Nanobody designs against a dioxygenase ferredoxin subunit

The target is the probable ferredoxin subunit of 3-phenylpropionate dioxygenase.

Target sequence: MSETWTFVCADGELLPSEMKTVWDEVTATPIVVFNFDGHFYALEDRCSHEDYELSPGTFDGATGSIECVLHGARFDVRDGRALCAPAYGPVTKFPVKFQHGGVWTRDDRG

The site spans the target's Thr21 to Pro30, which includes the aromatic Trp23, and a largely acidic stretch from Glu44 to Glu53 that also holds Arg46 and Tyr52. The binder is a nanobody, numbered sequentially along its chain rather than by an antibody scheme.

Starting nanobody: QVQLQESGGGLVQAGGSLRLSCAASGSISYISGMGWYRQAPGKQREFVAISWGRSLFYAGSVKGRFTISRDNAKNTVYLQMNSLEPEDTAVYYCNVRDRGVSYWGQGTQVTVSA

In silico complex, binder last:
């Protein structure tokens, strides 16, 4: 099972309202990590509407939403839930931890 | 129904270079990622590099020596491998992700002699 965490950034490197994509090498999963008002959240970098990358979209750091560029589907960065049409289902959420002076994430689905 | 054609493998001396290519064809919808994994005899397949969206990712063991690039007009991904070492010897597999489905090439052998 994957016990391996993927390094995202050093403490303080990813500022509020910023996001960064990393690659989970074990599961071959793209993960986008958001700094929402000082709190860090990780979602699969994949819009559930059209299976398009989520990270080219617009992260609204005031509301905590990410909008997919393709059809404007919006998701809550905290838990991946769909906020409006055309989104039908949620985006997968992944864990975040703070260790060794940095932020880490992983695809924990298996 | 995406087909992958890999090329560029072979035998090279340590310190040498090779360039791998992988062309995707067939019923392509939307390719979000193209990259490379490798498998040495008796070992598990391991990540090498991937072009995902606007981002490039490398395994630590190849960072600084390998460069991945992508020609979207040709649906082709390249791996420039410089400063090759004997531990880079493996079968290299192209991986393409089209609308959430992963496709794998048949692999190309890279052998680096001391």
């Amino acid at each position: 099972m994957s016990e391996t965490w993927t390094f995202v950034c050093a403490d303080g490197e990813l500022l509020p309202s910023e996001m960064k994509t990393v690659w989970d090498e074990v599961t071959a999963t793209p993960i986008v990590v958001f700094n929402f008002d000082g709190h860090f959240y990780a979602l699969e970098d994949r819009c559930s509407h059209e299976d398009y990358e989520l990270s080219p979209g617009t992260f609204d750091g005031a509301t905590g939403s990410i909008e997919c560029v393709l059809h404007g589907a919006r998701f809550d960065v905290r838990d991946g839930r769909a906020l409006c049409a055309p989104a039908y289902g949620p985006v997968t959420k992944f864990p975040v931890k703070f260790q060794h002076g940095g932020v880490w994430t992983r695809d924990d689905r298996g | 129904q995406v087909q992958l054609q890999e090329s560029g493998g072979g035998l090279v001396q340590a310190g040498g270079s090779l360039r791998l290519s992988c062309a995707a064809s067939g019923s392509i919808s939307y390719i979000s990622g193209m990259g490379w994994y490798r498998q040495a005899p008796g070992k598990q397949r391991e990540f090498v590099a991937i072009s995902w969206g606007r981002s490039l990712f490398y395994a630590g063991s190849v960072k600084g020596r390998f460069t991945i690039s992508r020609d979207n007009a040709k649906n082709t991904v390249y791996l420039q491998m410089n400063s090759l070492e004997p531990e880079d010897t493996a079968v290299y597999y192209c991986n393409v992700r089209d609308r959430g489905v992963s496709y794998w090439g048949q692999g190309t052998q890279v052998t680096v002699s001391a």

All structures and binding outcomes here are computational estimates, and none has been measured. Each design mutates the parent, the best sequence so far, and is compared with it.

The first design combines G53D and F57Y in CDR2, and their predicted effect is to weaken binding greatly. In the parent, Gly53 grazes target Glu53 and Phe57 lies against target Thr21, Val22 and Trp23. The variant cannot be placed reliably, so its contacts are unknown. A new carboxylate beside Glu53 could be repelled, though the added hydroxyl may also matter.

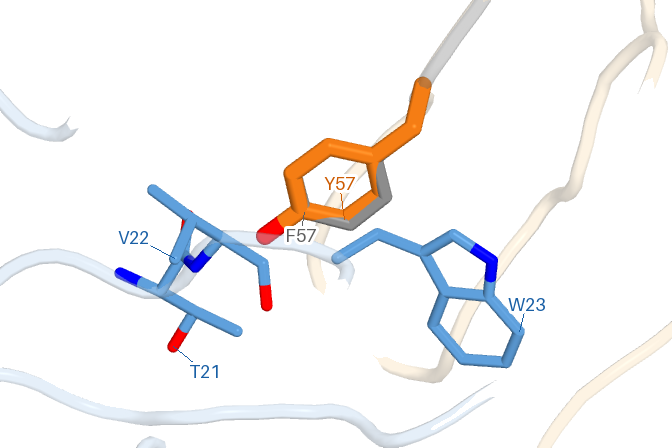
F57Y by target Thr21, Val22 and Trp23, with the variant overlaid on the parent's pose, the old side chain gray, the new one orange and target residues blue. Dashes in these pictures mark polar contacts in a single prediction; the text counts only contacts that most of the models share.

With S32R in CDR1 and S102N in CDR3, the nanobody is predicted to be a far superior binder. Ser32 hardly reaches target Glu53, whereas the long, positive Arg32 forms a salt bridge with it and rests against target Tyr52. Asn102 hydrogen-bonds to the target backbone at Thr27 and Ala28, where serine had no lasting contact. Framework Tyr37 also gains hydrogen bonds to target Trp23 and the Glu25 backbone. Both mutations carry forward.

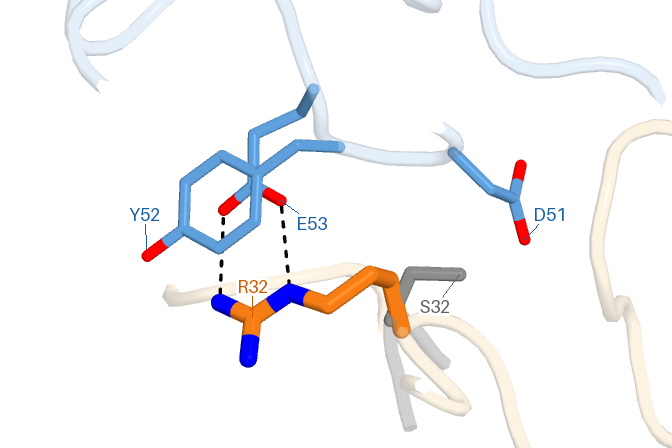
S32R beside target Asp51, Tyr52 and Glu53.

The R54M and F57L variant's engagement with the target likely fades sharply. Met54 loses the arginine's faint contact with target Glu53 and Pro56. Leu57 keeps target Trp23 but not Thr21 or Val22, and binder Trp52 loses its hydrogen bond to target Asp45. Leucine may be too small to cover this strand, although removing a positive charge could also contribute.

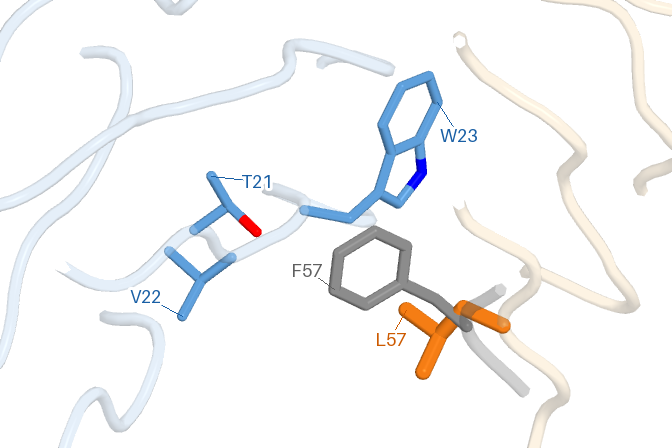
F57L beside target Thr21, Val22 and Trp23.

Introduced together, R54K in CDR2 and R97D in CDR3 are a large predicted setback for binding. Arg97 forms a salt bridge with target Glu44, hydrogen-bonds to the Ala28 backbone and leans on Pro30. Neither Asp97 nor Lys54 holds a steady contact, the pose shifts, and binder Arg32 loses its salt bridge. A short acid plausibly cannot fill the space beside Glu44.

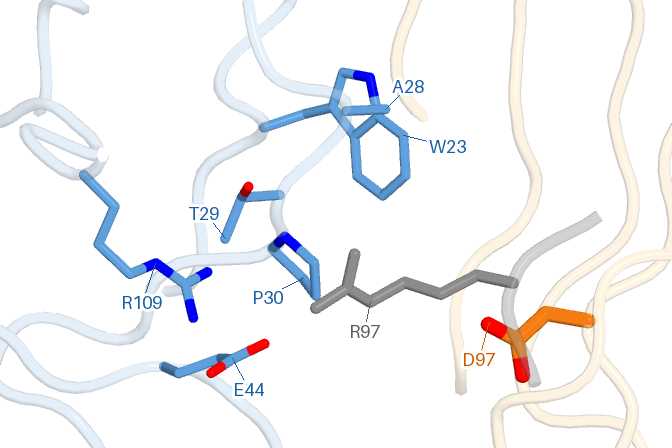
R97D among target Trp23, Ala28, Thr29, Pro30, Glu44 and Arg109.

Judged against the parent, W52H with R97L confers greatly diminished binding in the prediction. Trp52 in CDR2 spans target Trp23, Pro30, Asp45 and Glu53 and hydrogen-bonds to Asp45. Histidine offers less surface, and leucine cannot make the polar contacts of Arg97. No dependable pose emerges, so these explanations remain inferences.

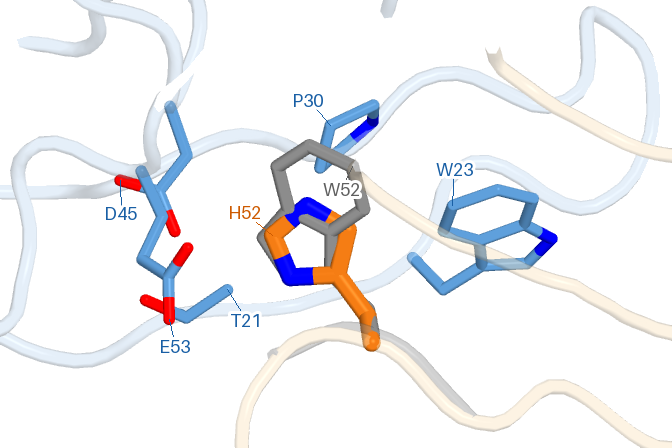
W52H, overlaid on the parent's pose, by target Thr21, Trp23, Pro30, Asp45 and Glu53.

What G53D and R99K do to modelled binding is weaken it severely. In the parent, Arg99 of CDR3 touches target Asp51 and makes a backbone hydrogen bond with target Arg46. The variant's placement is again unresolved. Both designs containing Asp53 behave this way, which casts suspicion on an acid near target Glu53 without isolating it.

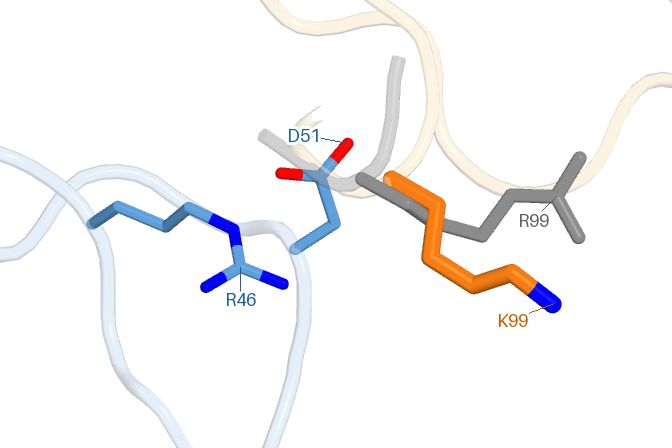
R99K, overlaid on the parent's pose, by target Arg46 and Asp51.

With R32S and N102D installed, the nanobody is expected to prove an equivalent binder. Ser32 gives up the salt bridge to target Glu53, Asp102 has no stable contact, and binder Tyr37 loses its hydrogen bonds. New hydrogen bonds from binder Tyr30 to target Glu53 and from binder Arg99 to the target Glu50 backbone may compensate. Arg32 thus appears dispensable in this combination, but the parent stays.

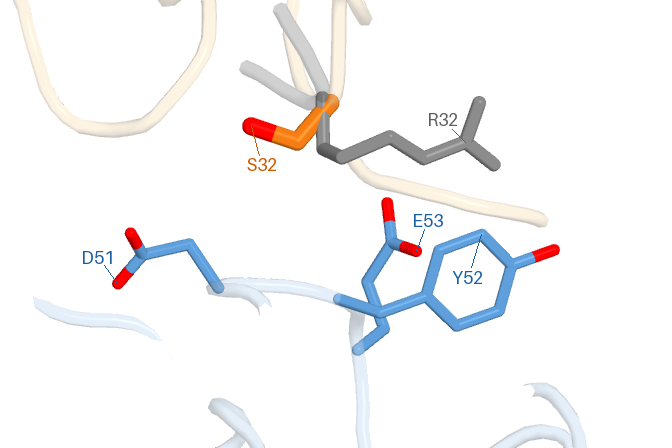
R32S near target Asp51, Tyr52 and Glu53.

The R32S and N102F variant's engagement likely drops steeply. Ser32 only skims target Asp51 and Glu53, while Phe102 sits against target Ala28 without asparagine's backbone hydrogen bonds. This design differs from the previous one only at position 102, so phenylalanine accounts for the gap between them. Since aspartate also lacks those bonds, the likelier problem is a bulky, nonpolar ring at this spot.

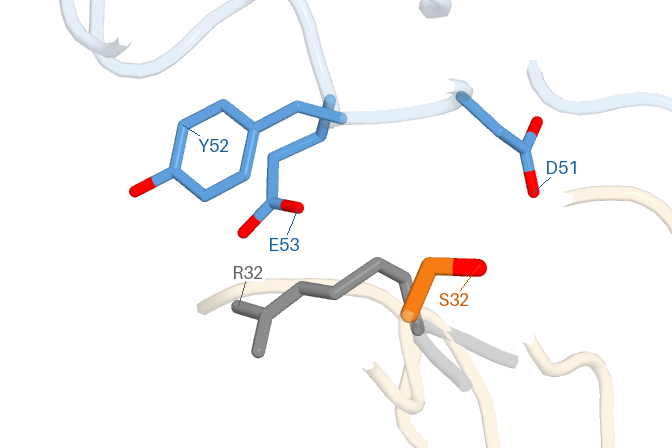
R32S, here paired with N102F, near target Asp51, Tyr52 and Glu53.

Introduced into the parent, Y30R in CDR1 and S55N in CDR2 are a predicted improvement. Tyr30 only brushes target Asp51, whereas Arg30 settles against target Tyr52. Asn55 comes just within reach of target Thr21, where serine had no regular partner. The contact changes are small, and extra positive charge near the acidic loop may help. This design becomes the parent.

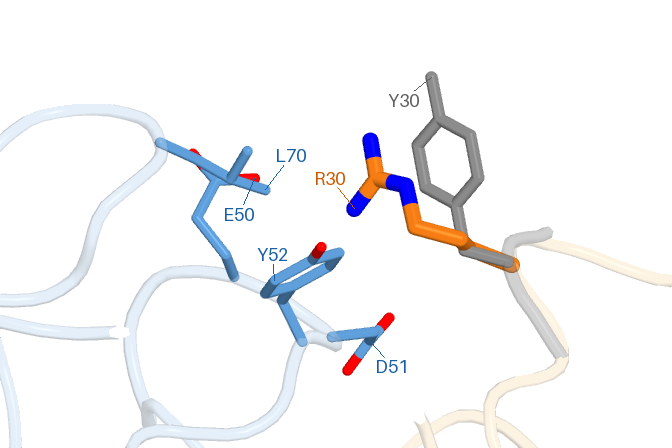
Y30R near target Glu50, Asp51, Tyr52 and Leu70.

Against this parent, S29N and R32E in CDR1 confer much poorer predicted binding. Ser29 has only a marginal contact with target Asp51, while Arg32 pairs with target Glu53. The variant has no trustworthy pose. Reversing the charge at position 32 probably turns attraction into repulsion, although Asn29 is not tested separately.

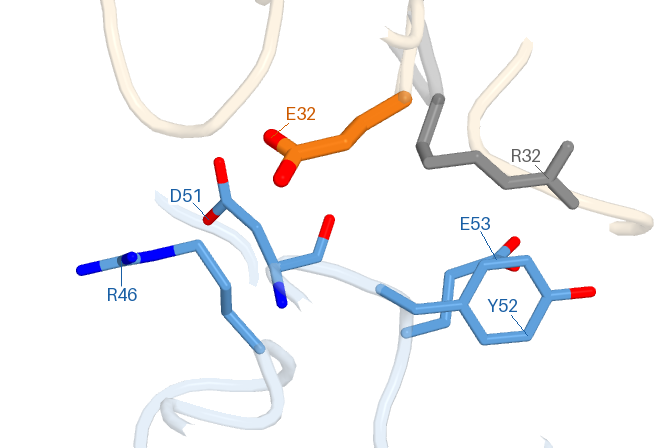
R32E near target Arg46, Asp51, Tyr52 and Glu53.

The computed effect of R97Y and D98H in CDR3 is to strengthen binding. Tyr97 trades the salt bridge with target Glu44 for a hydrogen bond, and its ring fits against target Trp23, Pro30 and Arg46. It also removes a positive charge close to target Arg109. Position 98 has no steady contact before or after, though losing its acid could help near so negative a surface. Both mutations are kept.

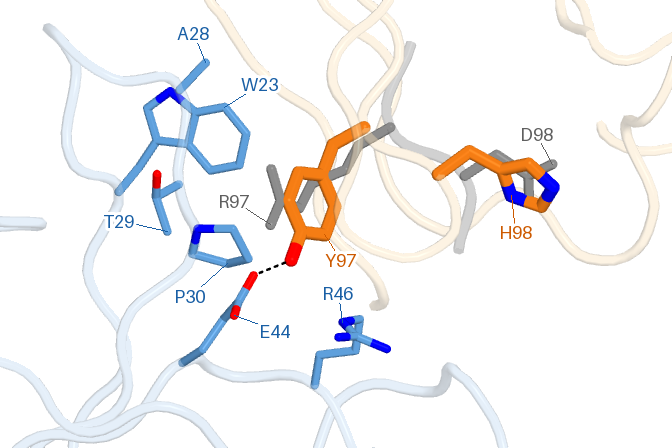
R97Y and D98H near target Trp23, Ala28, Thr29, Pro30, Glu44 and Arg46.

With R99K and G100A in CDR3, the model gives a binder about equal to the parent. Lys99 stays against target Asp51, with a backbone hydrogen bond replacing arginine's salt bridge. Ala100 meets target Arg46, which glycine scarcely reaches. These conservative changes seem tolerated, adding to the suspicion on G53D in the earlier pairing with R99K. The parent is retained.

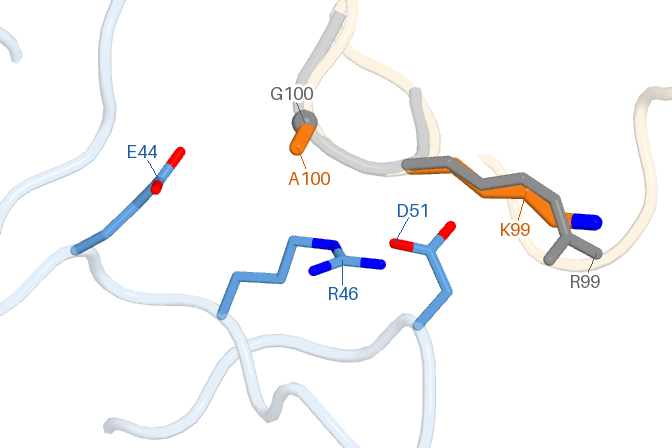
R99K and G100A beside target Glu44, Arg46 and Asp51.

The I50A and Y97D variant's engagement likely fades. Ala50 in CDR2 still touches target Trp23, as isoleucine does. Asp97 gains a salt bridge with target Arg46, but sits near the like-charged Asp51 and gives up tyrosine's contacts with Trp23, Pro30 and Glu44. Binder Asn102 and Trp104 also let go of target Ala28. The new ion pair apparently does not repay these losses.

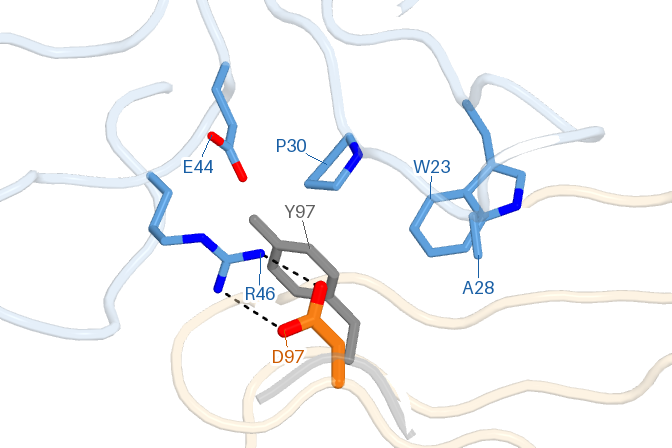
Y97D among target Trp23, Ala28, Pro30, Glu44 and Arg46.

Together, R32Q and N102G are a major setback for predicted binding. Gln32 touches target Asp51 and Glu53 but lacks arginine's salt bridge and its hydrogen bond to target Tyr52. Gly102 leaves target Thr27 and Ala28. Binder Arg30 switches its salt bridge from target Glu50 to Glu53, and binder Tyr97 loses target Pro30 and Glu44, so the cost seems spread across the interface.

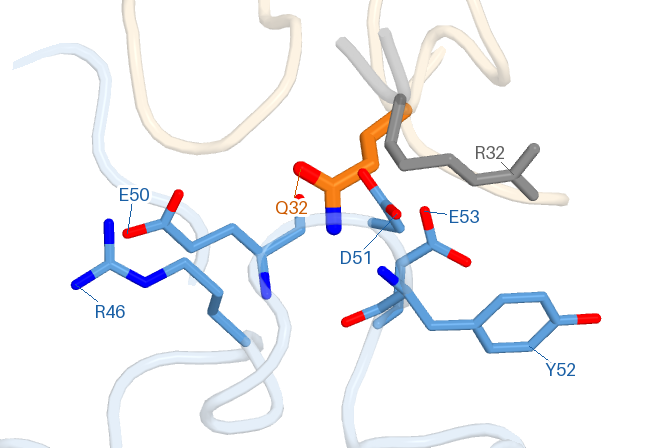
R32Q near target Arg46, Glu50, Asp51, Tyr52 and Glu53.

Relative to the parent, R32Y with G53V confers far weaker computed binding. Tyr32 keeps contact with target Tyr52 but loses the hydrogen bond and the Glu53 salt bridge. Val53 presses a nonpolar side chain against that same glutamate, which may leave its charge poorly satisfied. Binder Arg30 also parts from target Glu50.

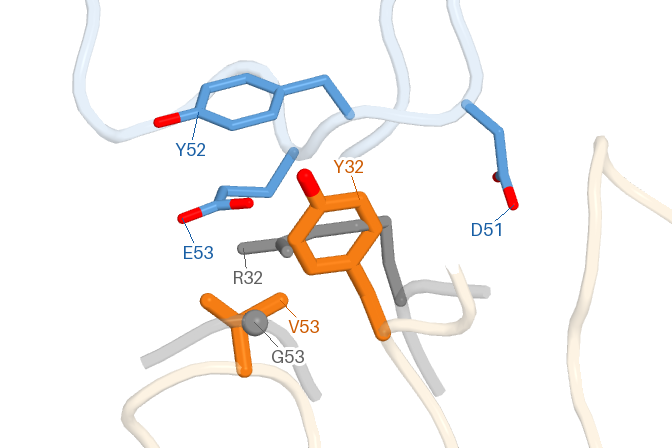
R32Y and G53V beside target Asp51, Tyr52 and Glu53.

What R99L and G100Y are expected to do is weaken binding substantially. Leu99 still touches target Asp51 but cannot pair with its charge. Tyr100 adds contact with target Glu44 and hydrogen bonds to Arg46 and the backbone of Cys47 and Ser48. These richer contacts do not explain the result. Lost positive charge, or strain from replacing a flexible glycine with a large ring, might.

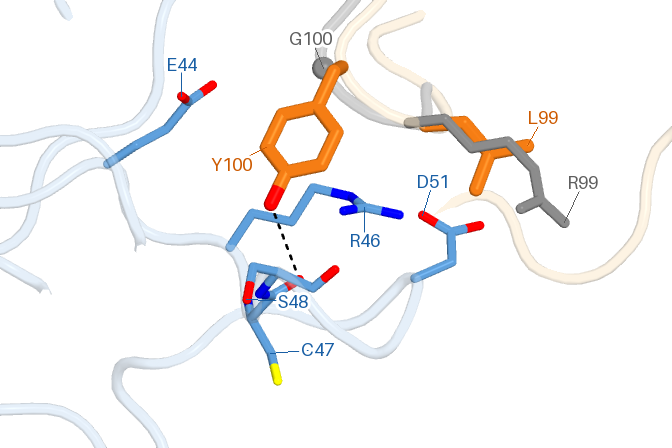
G100Y and R99L near target Glu44, Arg46, Cys47, Ser48 and Asp51.

With R32W and I50F installed, the nanobody is predicted to be an inferior binder. Trp32 covers target Asp51 and Tyr52 but forms no salt bridge, and Phe50 touches target Trp23 as isoleucine does. Binder Tyr97 loses Trp23, possibly crowded by the new ring at position 50, and binder Arg30 loses target Glu50.

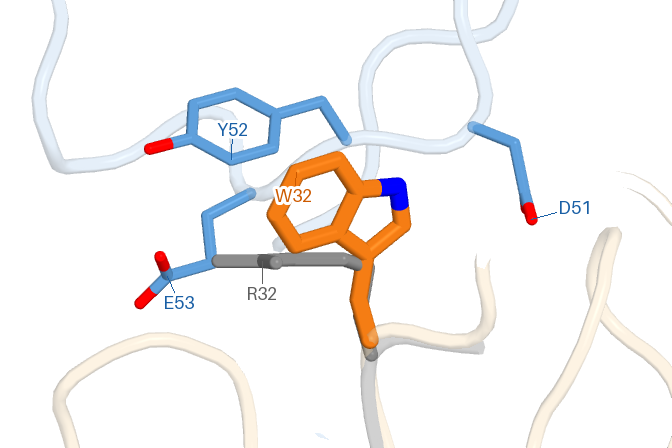
R32W beside target Asp51, Tyr52 and Glu53.

The best design overall is the one that introduces R97Y and D98H, and it also carries S32R, S102N, Y30R and S55N. It has a confidently modelled interface and is predicted to bind far better than the start.

Final nanobody: QVQLQESGGGLVQAGGSLRLSCAASGSISRIRGMGWYRQAPGKQREFVAISWGRNLFYAGSVKGRFTISRDNAKNTVYLQMNSLEPEDTAVYYCNVYHRGVNYWGQGTQVTVSA

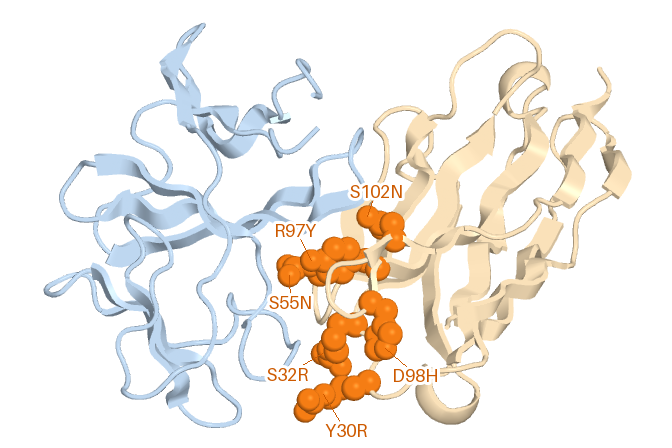
The final complex, with the target pale blue, the binder pale orange and side chains that differ from the start as orange spheres.

The predictions favor a binder that meets the target's acidic loop with long, positive side chains: Arg30 at Glu50, Arg32 at Tyr52 and Glu53, and arginine or lysine at position 99 by Asp51. They also favor broad aromatic and nonpolar cover of the region around target Trp23 and Pro30, supplied by binder Tyr37, Phe47, Ile50, Trp52, Phe57 and Tyr97. Rings that also hydrogen-bond suit its polar edge, as Trp52 does with target Asp45 and Tyr97 with target Glu44. Binder position 102 appears to prefer a compact polar residue, with asparagine reaching the target backbone at Thr27 and Ala28.

The computed results argue against acids at binder positions 32, 53 and 97, smaller side chains at 52 and 57, rings at 32 and 102, and the pairing of Leu99 with Tyr100. Because mutations come in pairs, most of these preferences are inferred from combinations, and added contacts alone do not guarantee better predicted binding.